Mutations at the interface of a minibinder with a Paenibacillus spore coat protein

The starting design was a 93-residue helical minibinder that lay against the helices of its target, a spore coat protein from Paenibacillus. All structures and binding effects described here were computed, and none is an experimental finding.

Target sequence: MKKTYGLHETLDLHEIAAFKTICMTKSATMRGLVSDEDLRQLLEQDVQLSTRHLQELDALLANVNV

Starting binder sequence: PSKAEMREFLLQLLELLGDLIDIVKVAKSEDDAKAEIEKAVKAKGYSDTVLETVLSFTTIVYIMAPPGDTAFKVEIIKIQMKVIKDMIAEVDN

Backbone model:
């Protein structure tokens, strides 16, 4: 379902999206740069957890204007 | 990895993010976009690590942007490009 938000809510979502995008992009990039397998696994877990968190947030926001 | 190897990896990611902008403008789905970026990675001869990384970037784009909102997808990709550009600058220092 496509959401419709007021301007204020839309701006807040953009700021959250930008912050999470920055963090997840850094984690995914660092995962590709590190040689230490334990550190790589932690970065992989971080990427997977952050992805799930964003999917849950998106699902909650999809239900706001039904 | 050496400073030079890190810089090359980051430059390859930056190039592919530019390709991804063009891909999301015509892709019919997340799966379609991933297939197209995989083709670009393989055509350039880049590593499986590069492929894994840009597939993660693509996942982020499709989670963050609503379906059908191509302009927002491009905005997300531009944020990703700024992250990579900043990392290149850190490597150069």
């Amino acid at each position: 379902m496509k959401k419709t938000y007021g301007l204020h809510e839309t701006l807040d979502l953009h700021e959250i999206a930008a912050f999470k995008t920055i963090c997840m992009t850094k984690s995914a990039t660092m995962r590709g740069l590190v040689s230490d397998e334990d550190l790589r696994q932690l970065l992989e877990q971080d990427v997977q957890l952050s992805t799930r968190h964003l999917q849950e947030l998106d699902a909650l926001l999809a239900n706001v204007n039904v | 990895p050496s400073k030079a190897e890190m810089r090359e990896f980051l430059l390859q990611l930056l190039e592919l993010l530019g390709d991804l902008i063009d891909i999301v403008k015509v892709a019919k789905s997340e799966d379609d976009a991933k297939a197209e970026i995989e083709k670009a990675v393989k055509a350039k001869g880049y590593s499986d690590t590069v492929l894994e990384t840009v597939l993660s970037f693509t996942t982020i784009v499709y989670i963050m942007a609503p379906p059908g909102d191509t302009a927002f997808k491009v905005e997300i990709i531009k944020i990703q490009m700024k992250v990579i550009k900043d990392m290149i600058a850190e490597v150069d220092n």

At one end of the interface, the binder's Pro1, Met6, Phe9 and Thr49 covered target Gly32 and Leu33. On binder helix 3, Glu52 and Ser56 met target Arg31, Phe57 and Ile60 lay along the target from Thr21 to Ala28, and Ile63 and Met64 reached target Leu54. Binder helix 4 followed the target from His14 to Met30. Each mutant was built on the best design up to that point, called the baseline, and replaced it only if predicted to be better.

Once T53Y, M64R, I79N and V83T were made together, the predicted interaction was severely undermined. Binder Thr53 had only grazed target Ala28, Thr29, Arg31 and Gly32, Met64 had rested on target Ala17 and Leu54, and Ile79 and Val83, on helix 4, had shared target Ile22. The mutant could not be placed reliably on the target. Crowding at position 53 and a more polar helix 4 were both plausible causes.

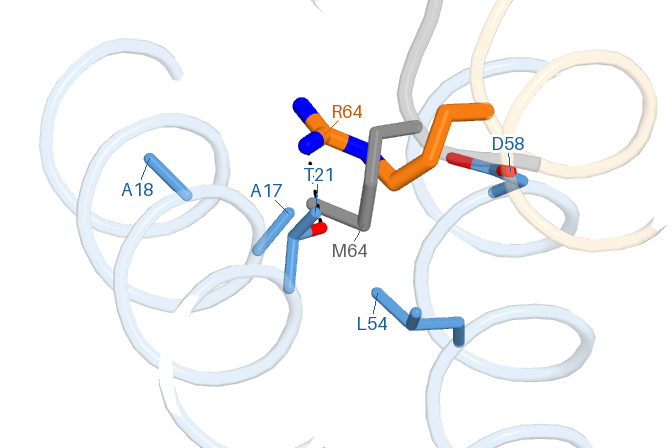
M64R near target Ala17, Thr21, Leu54 and Asp58, with the old side chain in gray, the new one in orange and target residues in blue. The close-ups each come from a single predicted structure, whose polar contacts are dashed; the text follows the consensus of the predictions, so the two can differ.

The S56V and F57I mutant was predicted to bind less tightly than the baseline. Binder Val56 touched target Ala28 but lacked the hydroxyl with which serine had hydrogen-bonded to target Arg31, and Ile57 did not keep phenylalanine's contacts with target Thr25 and Ala28. Either loss could have outweighed new packing between binder helix 1 and target Thr29.

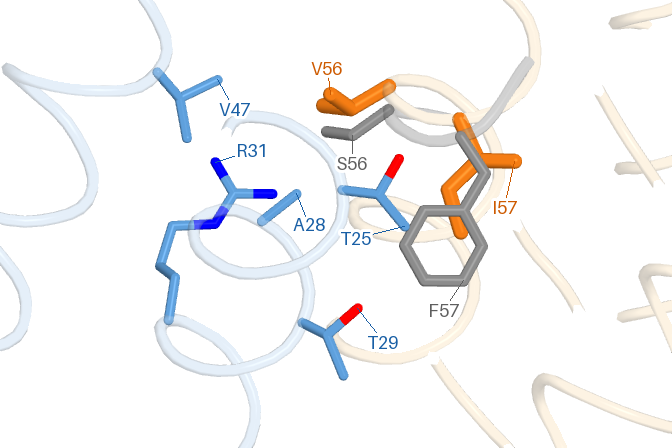
S56V and F57I with target Thr25, Ala28, Thr29 and Arg31.

When T53D was modeled, the complex was destabilized. Binder Asp53 replaced threonine's glancing contacts with a salt bridge to target Arg31, while binder Phe57 lost touch with target Ala28. The ion pair may not have repaid the cost of drawing a carboxylate out of water.

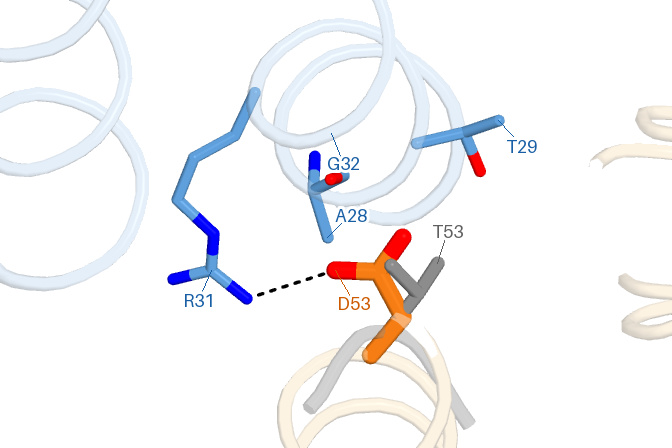
T53D facing target Ala28, Thr29, Arg31 and Gly32.

With E52Y in place, the computed interaction was essentially preserved, and the mutation was not kept. Binder Tyr52 lay against target Arg31 as glutamate had, and it removed a negative charge from beside target Glu44. Relieving that repulsion with a neutral ring apparently brought no net benefit.

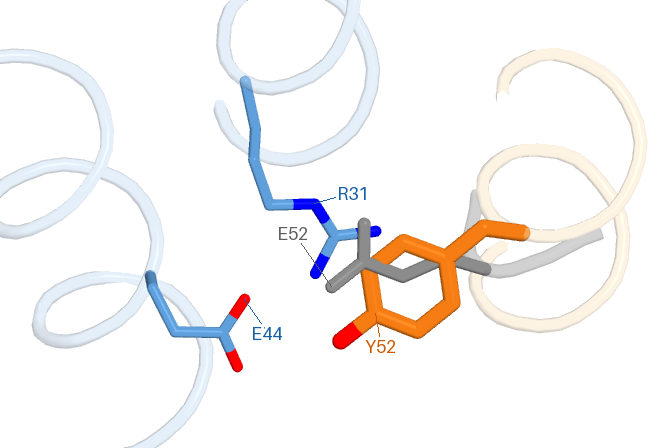
E52Y beside target Arg31 and Glu44.

The M64R mutant was predicted to bind more tightly than the baseline. Binder Arg64 retained methionine's packing against target Ala17 and Leu54, and added a hydrogen bond to target Thr21 and a salt bridge to target Asp58. Its long stem and charged tip appeared to suit a nonpolar patch with a polar rim, even though binder Phe57 and Ile63 lost some packing. M64R was carried forward.

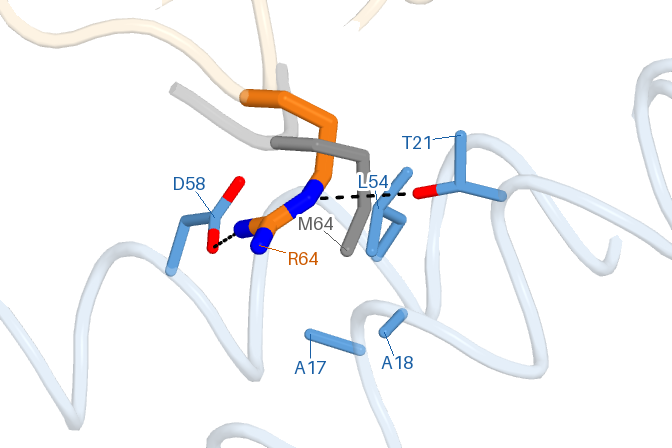
M64R among target Ala17, Thr21, Leu54 and Asp58.

When S56T and K78N were modeled together, the complex was stabilized, and both entered the baseline. Binder Thr56 kept the hydrogen bond to target Arg31 and, being larger by a methyl group, also packed against target Ala28. Binder Arg64 settled against target Asp58 as well. Binder position 78 made no lasting target contact before or after, so S56T was the likelier contributor, although it was not tested alone.

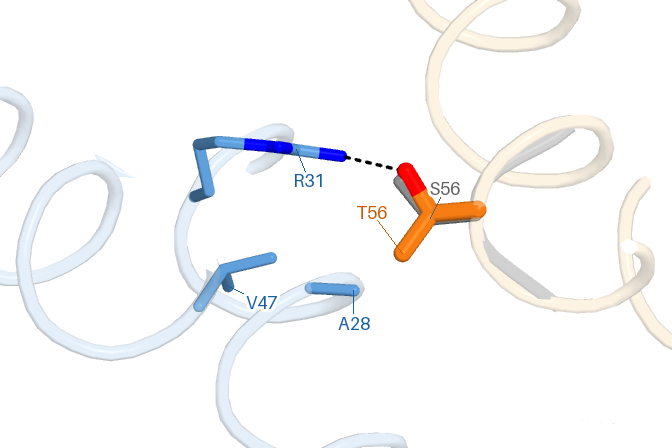
S56T with target Ala28, Arg31 and Val47.

Once L13M, R64F, I79Q and I84M were introduced, the modeled interaction was greatly weakened. Binder Phe64 still touched target Ala17 but gave up arginine's contacts with target Thr21, Leu54 and Asp58. Binder Met13 lost leucine's contact with target Thr29, whereas Met84 stayed on that residue. Binder Gln79 only brushed target Ile22, as Ile79 did in this baseline. The losses at position 64 were the most conspicuous, but their effect was not isolated.

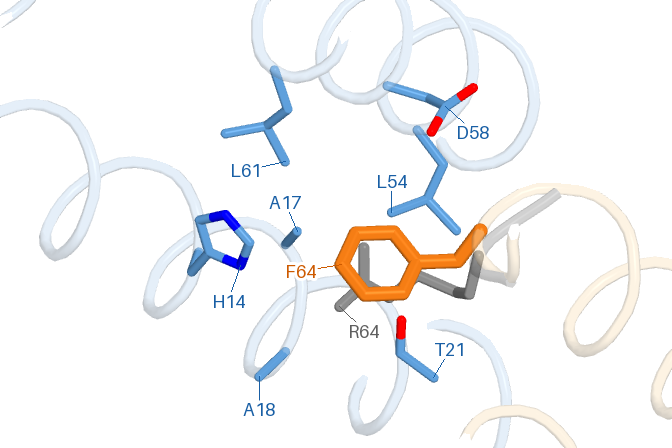
R64F with target Ala17, Thr21, Leu54 and Asp58.

The I79M mutant was expected to bind about as tightly as the baseline and was not adopted. Binder Met79 spread across target Ala18, Thr21 and Ile22, where isoleucine had merely skimmed Ile22. Binder Arg64 meanwhile packed less closely against target Asp58, which may have offset the gain.

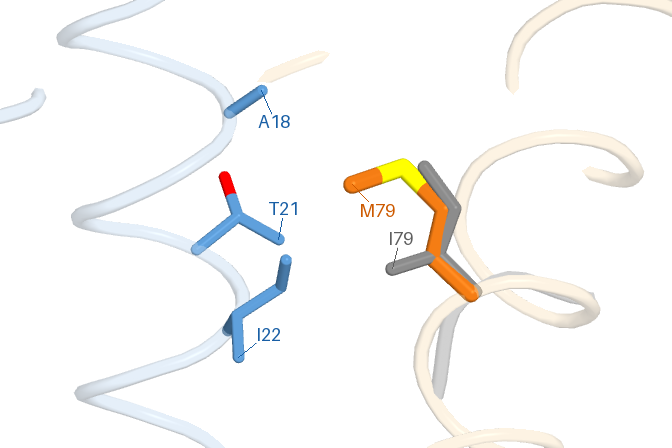
I79M against target Ala18, Thr21 and Ile22.

When F9L and T49L were modeled, the complex was less stable. On binder helix 1, Phe9 had spanned target Gly32 and Leu33, but Leu9 reached only Leu33. Binder Leu49 touched target Gly32 as threonine had. Glycine leaves a flat stretch of helix exposed, which an aromatic ring may cover better than leucine, though T49L could also have contributed.

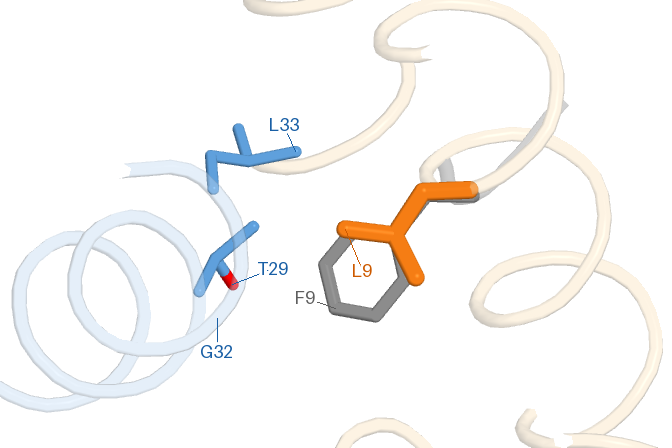
F9L over target Thr29, Gly32 and Leu33.

Once R64T was made, the predicted interaction was undermined. Binder Thr64 scarcely reached target Ala17, Thr21 and Leu54, and the salt bridge to target Asp58 disappeared. New packing by binder Ile60, Phe72 and Ile79 did not compensate, suggesting that arginine's reach and charge mattered.

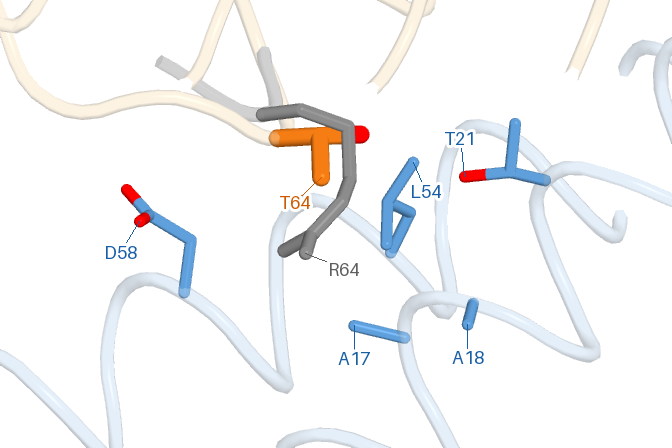
R64T near target Ala17, Thr21, Leu54 and Asp58.

The mutant combining V50I, E52K, F72K and I79M was predicted to bind more tightly, and it became the baseline. Binder Lys52 turned the repulsion from target Glu44 into a salt bridge and still lay against target Arg31, despite their like charges. Binder Met79 again covered target Ala18, Thr21 and Ile22, while binder positions 50 and 72 had no persistent target contact before or after. Since I79M alone had been neutral, the charge reversal was a plausible but unproven explanation.

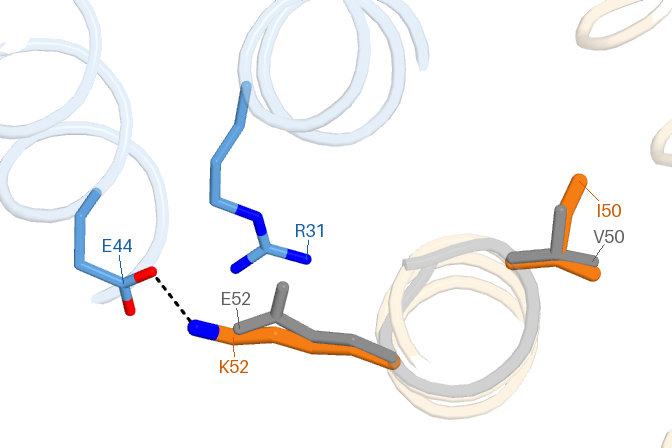
E52K and V50I with target Arg31 and Glu44.

When I63A was modeled, the complex was destabilized. Binder Ile63 had packed against target Leu54, Gln55 and Asp58, whereas alanine only grazed the latter two. A methyl group was probably too small to cover this surface.

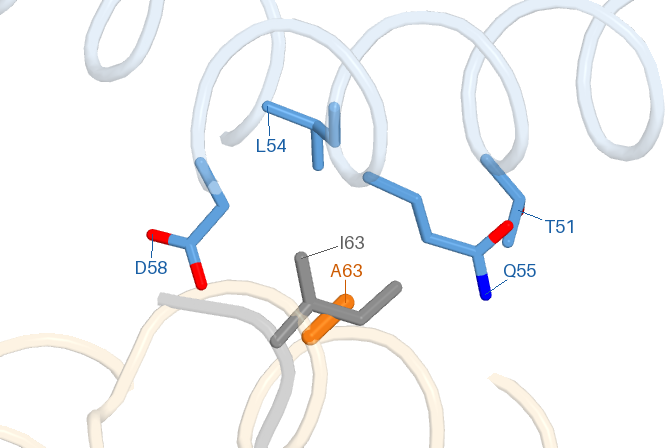
I63A opposite target Thr51, Leu54, Gln55 and Asp58.

With K52E, R64M, K82D and A89E in place, the computed interaction was weakened. The reversions at binder positions 52 and 64 removed the salt bridges to target Glu44 and Asp58 and the hydrogen bond to target Thr21, while preserving packing. Binder positions 82 and 89 remained without steady target contacts, so the lost polar interactions were the likelier cause.

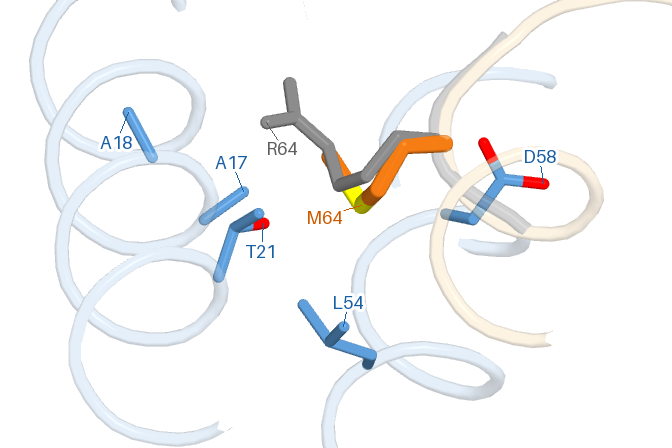
R64M among target Ala17, Thr21, Leu54 and Asp58.

The mutant carrying F57D, I63N, R64M and M79I was predicted to bind less tightly than the baseline. Binder Asn63 gained a hydrogen bond to target Gln55 but left target Asp58. Binder Asp57 hardly reached target Thr25, Met64 lacked arginine's polar contacts, and Ile79 only brushed target Thr21 and Ile22. No single loss could be held responsible.

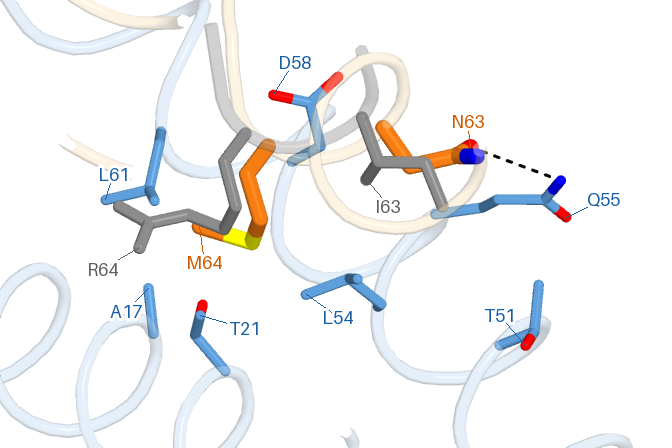
R64M and I63N with target Thr21, Leu54, Gln55 and Asp58.

When P1T and I63W were modeled, the complex was strongly destabilized. Binder Thr1 exchanged proline's packing against target Leu33 for a hydrogen bond to its backbone. Binder Trp63 touched target Thr51 and Gln55 but lost Leu54 and Asp58. The bulky ring may have fitted poorly, although the contacts did not fully explain so large an effect.

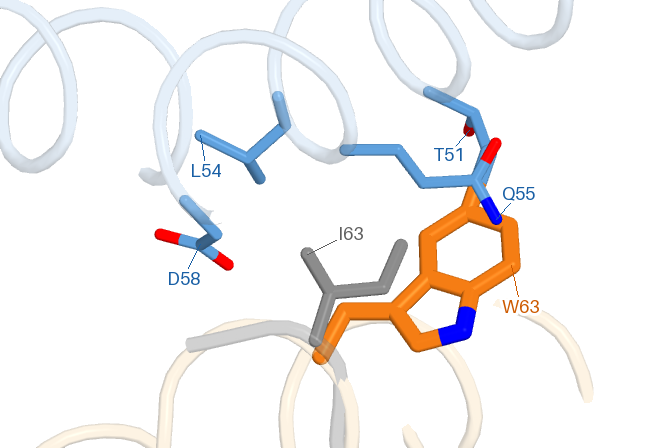
I63W beside target Thr51, Leu54, Gln55 and Asp58.

Once M6I, F9M, T53Y and M79I were made, the predicted interaction was severely undermined. Binder Met6 and Phe9 had covered target Leu33, and Met79 had lain on target Ile22, but the mutant yielded no dependable arrangement for comparison. Both mutants containing Tyr53 behaved this way, suggesting crowding near target Ala28, though T53Y was never tested alone.

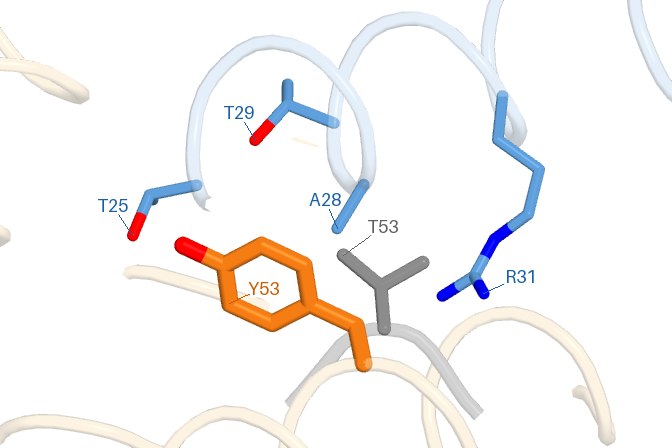
T53Y with target Thr25, Ala28, Thr29 and Arg31.

The best design carried V50I, E52K, S56T, M64R, F72K, K78N and I79M. It was predicted to bind far better than the starting design, with a confidently modeled interface.

Final binder sequence: PSKAEMREFLLQLLELLGDLIDIVKVAKSEDDAKAEIEKAVKAKGYSDTILKTVLTFTTIVYIRAPPGDTAKKVEIINMQMKVIKDMIAEVDN

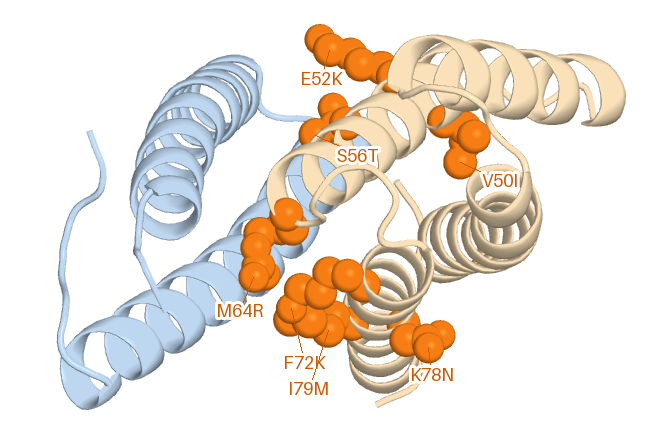
The final complex, with the target in pale blue, the binder in pale orange and side chains that differ from the start as orange spheres.

Overall, the predictions favored a largely nonpolar binder face with positive charges reaching the target's acidic residues: most clearly Arg64 toward target Asp58, and probably Lys52 toward target Glu44. They also favored a medium-sized hydrophobic residue at binder position 63 and a small, uncharged one at 53. Less direct evidence supported a hydroxyl at 56 for target Arg31, aromatic rings at 9 and 57, and nonpolar residues at 79 and 83. The predictions argued against shortening 63 or 64, against aspartate at 53 and, from combined mutants only, against bulky rings at 53, 63 or 64.